Replacements in a minibinder against a lipocalin-like protein

The target was the lipocalin-like domain-containing protein from Phocaeicola coprophilus.

Target sequence: MKLKNLFAMTTIALSLIACSSNEPSDPAMEAAKAVANNYEGTFKMYVMNNNVGESAMTVQIKDQKDGKVSLEIPETGSGSMVMSAFSLTDVLVTQNGENYTLSKADTSLVAGNTNLKIQDFTGTVSGSNAQFKMSVTPGSMPMAITCEFTTTQ

Starting binder sequence: DLLEELAGLSPEEVAAALRRRGVDPAELYDEVMERPDLTQEQKERIVIGMAAEYFRRLREEAQ

Structure prediction before any mutation:
């Protein structure tokens, strides 16, 4: 019984060295690593439930290396309804089987020179597929823009 | 009546009208939403035009 445990101990040690120096099995760190990728899809904007713009784009989900991720959303829209690129940081990732849930409390950030209020963010990732939704209010605009991203199937 | 004028316009025409008149779209929103003689479709067109004009103003302020 003793000799078979020596090989398993060696394998575990090598795995720990290759993965992390801090926490070999931190679920938040592993979830962030698992969803980090580039996702190609369509970003849609709605005002009062009317589609006012669609953009094909790549959204990058970056691992922040602290158990959270950032969403890098490129400039989107056309004509008069263009939003500057922005980064939604400190997004929480929770694993539910093969599915991951992205969550973020309501926040404000700066996109270019414009303040954005982000509300009601939700998202999911499964394999190469991602979907997220949020309400965005630029500056003092009296109504929100509902934004949805869905990977191309 | 400004809202009666806007109610007959497309969103693009609404944005242009607000720009010409110098009306702040944010100041008009509550009045549009509370106006009982506007249909939901008319409110939607006006609000979309207001959003477009508001975005235009934000971009110009950023420059």
């Amino acid at each position: 019984m003793k000799l078979k445990n020596l090989f398993a101990m060696t394998t575990i040690a090598l795995s720990l060295i290759a993965c992390s120096s801090n926490e070999p099995s931190d679920p938040a760190m592993e979830a962030a690593k698992a969803v980090a990728n580039n996702y190609e899809g369509t970003f849609k904007m709605y005002v009062m439930n009317n589609n006012v713009g669609e953009s094909a784009m790549t959204v990058q989900i970056k691992d922040q290396k602290d158990g959270k991720v950032s969403l890098e959303i490129p400039e989107t829209g056309s004509g008069s309804m263009v939003m500057s690129a922005f980064s939604l940081t400190d997004v929480l990732v929770t694993q539910n089987g093969e599915n991951y849930t992205l969550s973020k409390a309501d926040t404000s950030l700066v996109a270019g020179n414009t303040n954005l209020k982000i509300q009601d963010f939700t998202g999911t990732v499964s394999g190469s597929n991602a979907q997220f939704k949020m309400s965005v209010t630029p500056g003092s605009m009296p109504m929100a823009i509902t934004c949805e991203f869905t990977t191309t199937q | 009546d400004l809202l009666e004028e806007l109610a007959g316009l497309s969103p693009e025409e609404v944005a242009a009208a607000l720009r010409r008149r110098g009306v702040d779209p944010a100041e008009l929103y509550d009045e549009v939403m509370e106006r009982p003689d506007l249909t939901q479709e008319q409110k939607e067109r006006i609000v979309i035009g207001m959003a477009a004009e508001y975005f235009r103003r934000l971009r110009e302020e950023a420059q």

All structures and outcomes described here come from computed predictions, and none was measured.

The first mutant combined E12A and A52M, and predicted binding was improved. Binder position 12, in helix 2, made no lasting contact with either side chain. In helix 4, Ala52 had only grazed target Ser80 and Met81, whereas the longer methionine packed against both, and binder Ala51 also settled against Met81. Better coverage of this loop was the likelier cause, although the replacements were not tested separately. This mutant became the template.

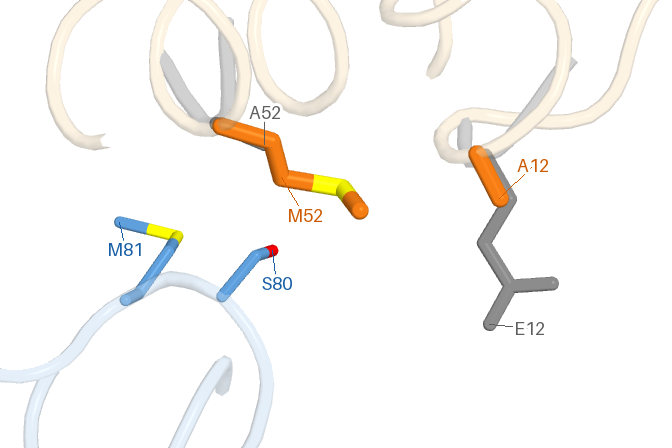
A52M and E12A with target Ser80 and Met81, showing old side chains in gray, new ones in orange and target residues in blue. Dashes in these pictures mark polar contacts in a single prediction; only those that persist from model to model count as bonds in the text.

F55M, made alone, was predicted to strengthen binding. Phe55 in binder helix 4 had rested on a hydrophobic patch formed by target Met81, Val82, Met83, Pro138, Met141 and Ile145. Methionine kept all of these but Val82, while binder Ala51 shifted from target Met81 to Val47 and binder Tyr54 lost a hydrogen bond to target Ser140. These contacts did not readily explain the gain. Met55 was carried forward.

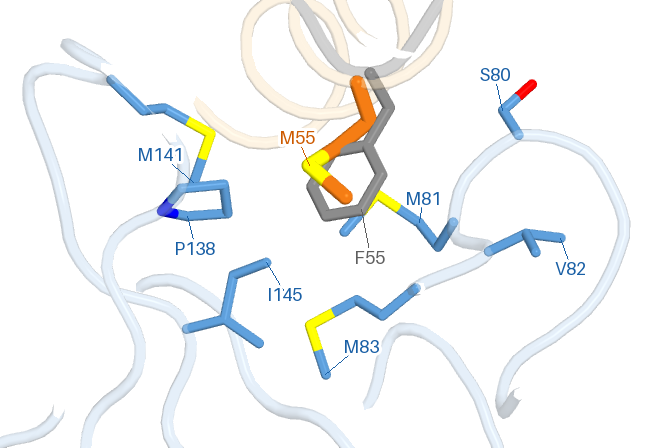
F55M among target residues including Met81, Val82, Met83, Pro138 and Met141.

With I48L and R59A, predicted binding was greatly reduced. Leucine at binder position 48 met the same target residues as isoleucine had: Val47, Asn50 and Val52. Further along helix 4, alanine gave up both the hydrogen bond from Arg59 to the backbone of target Ser80 and its packing against Val82. That made the missing arginine the main suspect, though leucine's different shape may also have mattered. The template was kept.

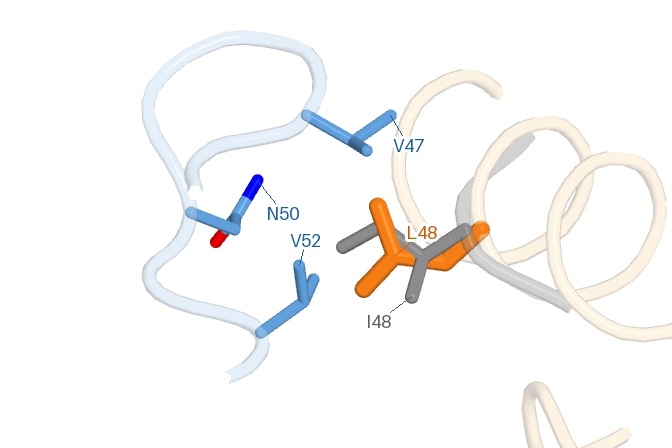
I48L beside target Val47, Asn50 and Val52.

D30H, M50V and E61G together left predicted binding essentially unchanged. None of the original binder residues had been in steady contact with the target. Afterwards His30 in helix 3 just brushed target Pro142, Val50 in helix 4 just brushed target Met143, and Gly61 stayed clear. Such marginal contacts were consistent with a neutral result, and the replacements were not adopted.

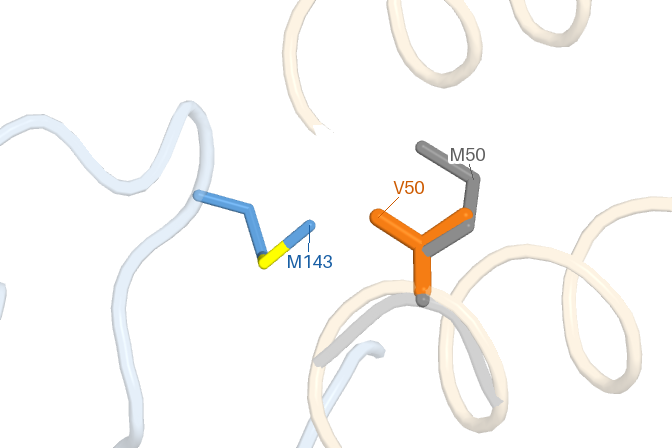
M50V next to target Met143.

The mutant carrying Y29V and E44S was expected to be a much weaker binder. Tyr29, in binder helix 3, had lain across target Pro142 and Met143, but valine reached only the proline. In helix 4, Ser44 still touched target Met48 but lacked the hydrogen bond that glutamate had made to Asn50. Both side chains had become shorter, and either loss of reach could have contributed. Neither was retained.

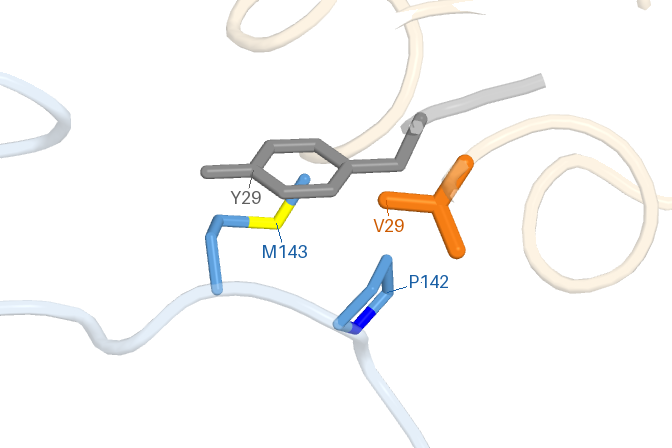
Y29V with target Pro142 and Met143.

Pairing I48T with R56I made little difference to predicted binding. Binder Thr48 stayed against target Val47 and exchanged isoleucine's other packing for hydrogen bonds to the Val47 backbone and to Asn50. Binder Ile56 leaned on target Ser80, which arginine had scarcely reached. Elsewhere, binder Met50, Ala51 and Met52 gained packing, while Glu44 lost its hydrogen bond to target Asn50. Gains and losses may have cancelled, and the template stayed as it was.

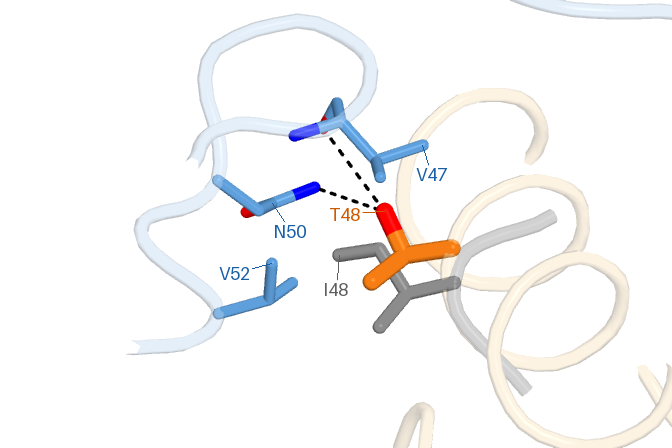
I48T alongside target Val47, Asn50 and Val52.

M33N, A51G and R59E were predicted to weaken binding severely. In the template, binder Met33 had contacted target Met48, Ala51 had contacted target Val47, and Arg59 had bonded to the target's Ser80 backbone. The mutant could not be placed reliably, so its contacts were unknown. A lost hydrophobic side chain, a helix-destabilizing glycine and a charge reversal were all plausible causes. It was discarded.

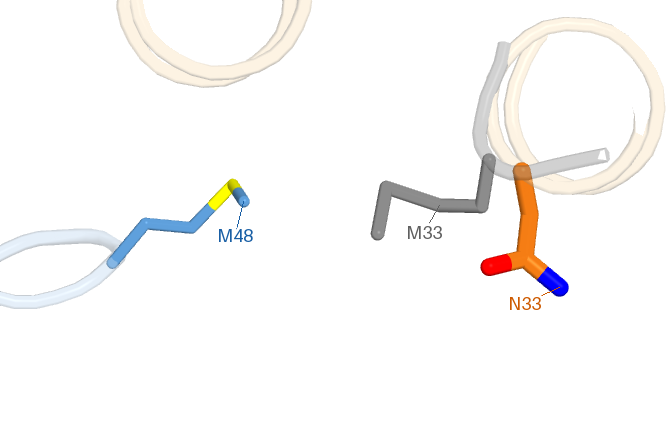
M33N near target Met48, with the mutant superimposed on the template's pose.

Next came E4M, V47A and Y54T, which improved predicted binding. Binder position 4, in helix 1, remained outside the interface. Ala47 kept valine's contact with target Met48 but not Met143. Thr54 still packed against target Met141, without tyrosine's hydrogen bonds to the backbone of Ser140 and Met141. Binder Ala51 moved from target Val47 onto Met81 and Met141, and binder Leu58 reached target Gly139, although binder Ala26 and Met55 slipped off target Pro142 and Ile145, respectively. Smaller side chains may have let helix 4 seat more comfortably, but no single replacement could be credited. All three entered the template.

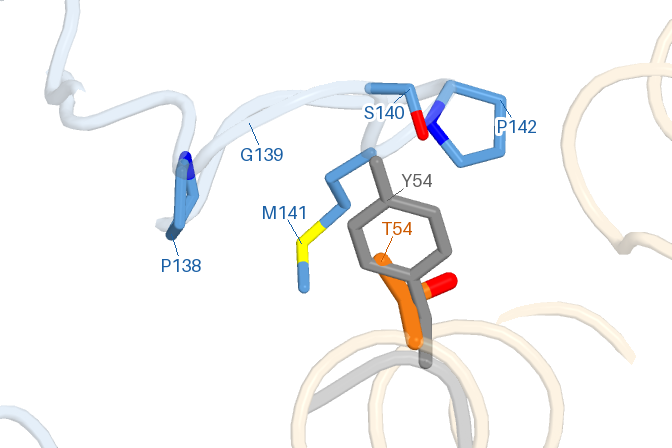
Y54T beside the target stretch from Pro138 to Pro142.

The reversion M55F left predicted binding about the same. Phenylalanine covered target Met81, Met83, Pro138 and Met141 just as methionine did, while binder Leu58 lost touch with target Gly139. The earlier advantage of methionine therefore seemed to depend on its surroundings, since in this template either large hydrophobic residue served. Met55 remained.

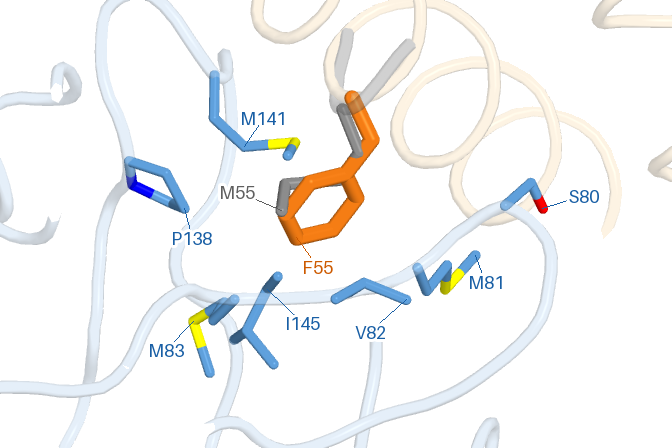
M55F among target residues including Met81, Met83, Pro138 and Met141.

Y29I, M55V and A62Y gave a mutant expected to be a far weaker binder. Its Ile29 held on to target Pro142 but missed Met143. The short Val55 retained only Met81 from the target's hydrophobic patch. Tyr62, near the end of helix 4, packed against target Asn113 in place of alanine's backbone hydrogen bond, and binder Arg59 lost its bond to target Ser80. With losses so widespread, the blame could not be assigned, and the template was left alone.

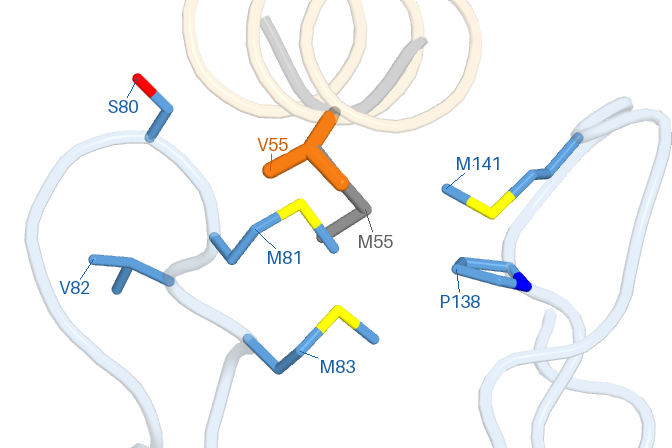
M55V facing target residues including Met81, Met83, Pro138 and Met141.

After M33P, T54W and A62T, predicted binding was sharply reduced. Proline removed the contact between binder position 33 and target Met48 and, lacking a backbone amide hydrogen, may have distorted helix 3. Trp54 spread over target Met141 and Pro142, and Thr62 traded the backbone bond to target Asn113 for packing. Binder Glu44, Ile48 and Ala51 also lost interactions, which suggested that helix 4 sat differently. The mutant was set aside.

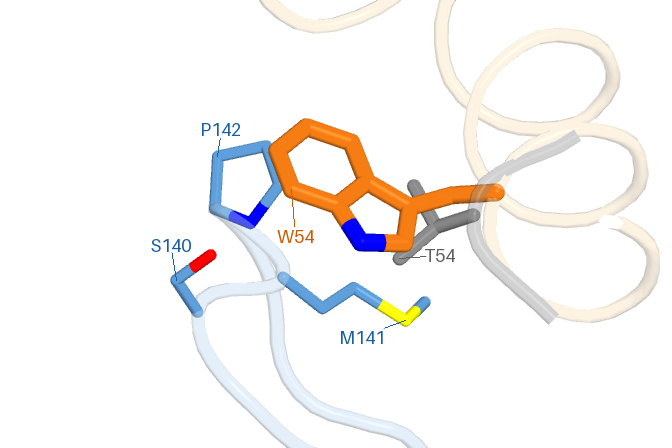
T54W with target Ser140, Met141 and Pro142.

The combination of Y29F, E44A and L58Y was predicted to weaken binding. Binder Phe29 preserved tyrosine's contacts and added target Met48. Tyr58 kept leucine's packing against target Thr114, Pro138 and Gly139 and added hydrogen bonds to Ser140. Ala44, however, hardly reached target Met48 and Asn50, both of which glutamate had engaged. The visible loss was thus at position 44, though a cost from either aromatic replacement could not be excluded. None was taken forward.

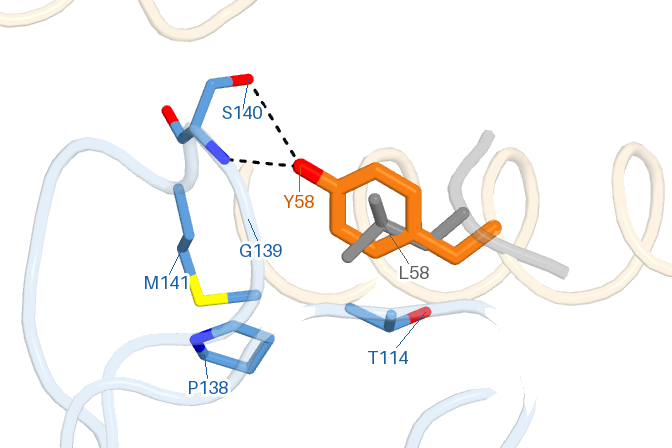
L58Y near target Thr114 and the stretch from Pro138 to Met141.

Y29A on its own reduced predicted binding. Alanine in binder helix 3 still touched target Pro142 but fell short of Met143, as valine and isoleucine had. Here the cost could be traced to position 29, probably because a broad aromatic ring was needed to span both of these nonpolar loop residues. The template kept Tyr29.

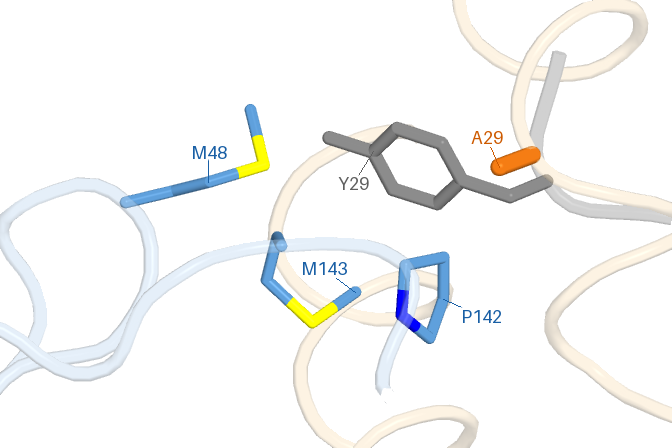
Y29A with target Met48, Pro142 and Met143.

With A26G, predicted binding was effectively unchanged. Ala26, in binder helix 3, had only skimmed target Ser140 and Pro142 in this template, and glycine still skimmed the proline. The methyl group apparently contributed little at this edge of the interface, and the replacement was not kept.

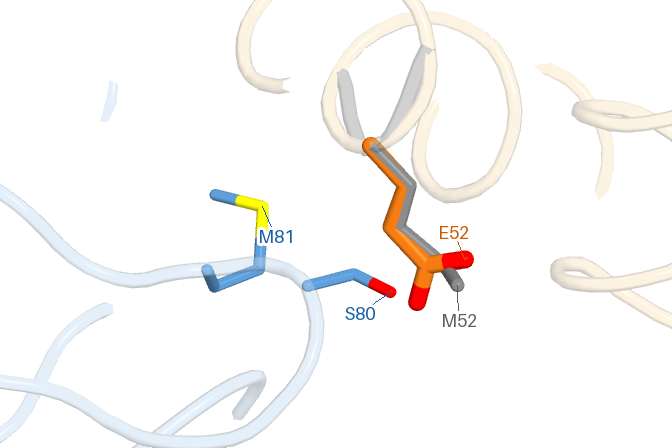
A26G beside target Ser140 and Pro142.

The R21E, L28I and M52E mutant was expected to bind about as well as the template. Binder positions 21 and 28, in helices 2 and 3, made no persistent contact before or after. Glu52 lay against target Ser80 and Met81 as methionine had, perhaps using the nonpolar stem of its side chain. Reach may have mattered more here than overall hydrophobicity. The template did not change.

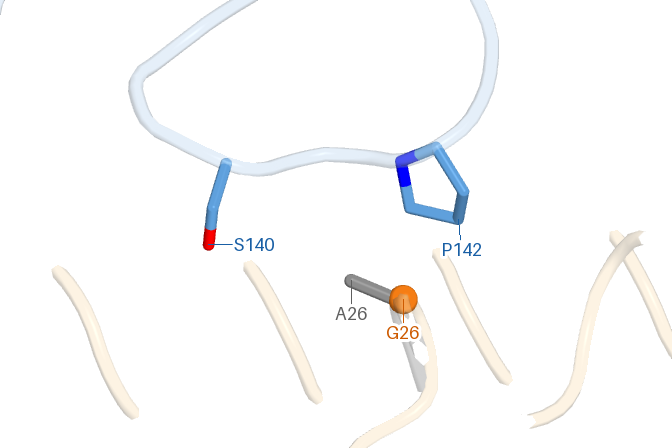
M52E against target Ser80 and Met81.

Introducing A51I, M52R and R59K was predicted to weaken binding greatly. Binder Ile51 added target Val47, Met143 and Ile145 to alanine's contacts, and Arg52 hydrogen-bonded to target Ser80. Lys59, despite keeping the charge, did not reproduce arginine's bond to the Ser80 backbone. Binder Met33 and Ala47 also came away from target Met48, and Met55 from target Pro138. The bulkier Ile51 may have propped the surfaces apart, but its effect was not isolated. The mutant was dropped.

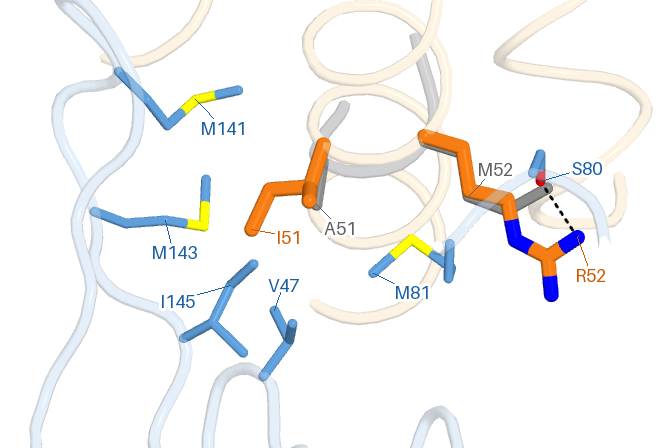
A51I and M52R with target Val47, Ser80, Met81, Met141, Met143 and Ile145.

The single replacement A47I was expected to give a weaker binder. Isoleucine kept target Met48 and added Met143, while binder Ala26 regained target Pro142 and binder Ala51 regained target Val47. These contacts had all been present when the binder had valine at position 47. More contact was no benefit here, possibly because a branched side chain held helix 4 in its earlier, less favorable seating. Ala47 stayed.

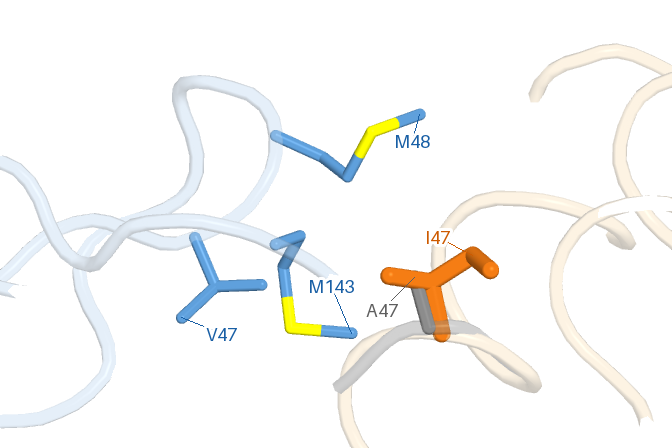
A47I next to target Val47, Met48 and Met143.

When A47I was combined with M55Q and R59Y, predicted binding was strongly reduced. Binder Ile47 again reached target Met143. The polar Gln55 touched target Met81 and bonded to the backbone of Val82, but abandoned Met83, Pro138 and Met141. Tyr59 engaged target Glu75 and Val82 instead of the Ser80 backbone. The drop exceeded that for A47I alone, suggesting that the new hydrogen bonds did not repay what was lost. None of these replacements was adopted.

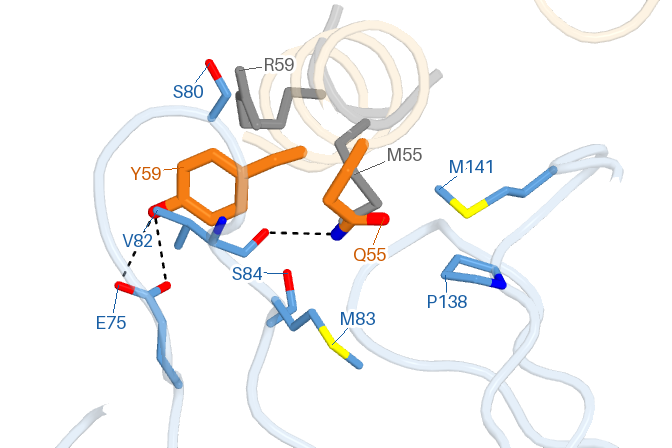
M55Q and R59Y with target residues including Glu75, Ser80, Val82, Met83, Pro138 and Met141.

The best design overall carried E4M, E12A, V47A, A52M, Y54T and F55M. Its interface was modelled with confidence, and it was expected to be a much stronger binder than the starting design.

Final binder sequence: DLLMELAGLSPAEVAAALRRRGVDPAELYDEVMERPDLTQEQKERIAIGMAMETMRRLREEAQ

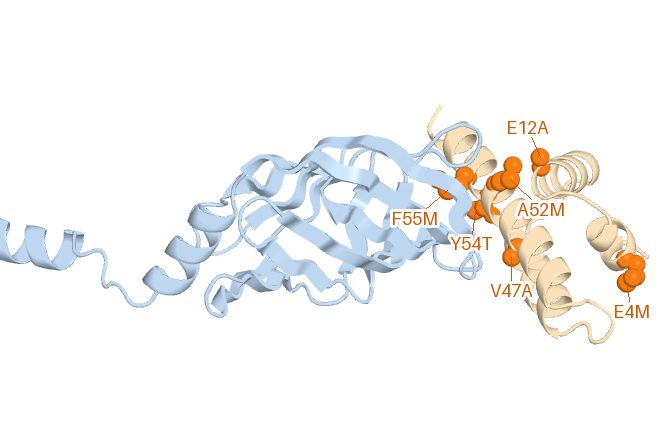
The whole final complex, with the target in pale blue, the binder in pale orange and side chains that differ from the start as orange spheres.

Taken together, the predictions favored a binder that laid helix 4 across the target's methionine-rich loops, with support from helix 3. They favored methionine or phenylalanine at binder position 55, on target Met81, Met83, Pro138 and Met141, and an aromatic ring at position 29, across target Pro142 and Met143. Arginine appeared best at binder position 59, bonding to the target's Ser80 backbone: every mutant that replaced it fared much worse, although each carried other replacements too. Similarly indirect evidence supported binder Met33 and Glu44 around target Met48 and Asn50.

Small side chains were favored in between, with alanine at binder position 47 and, less certainly, alanine at 51 and threonine at 54. Binder position 52 accepted methionine or glutamate, position 48 accepted isoleucine or threonine, and Leu58 covered target Thr114, Pro138 and Gly139. The predictions argued against enlarging the binder's Ala47 or trimming its Tyr29 and, more tentatively, against bulk at 51, short or polar residues at 55, and proline or glycine at the helical contact positions 33 and 51.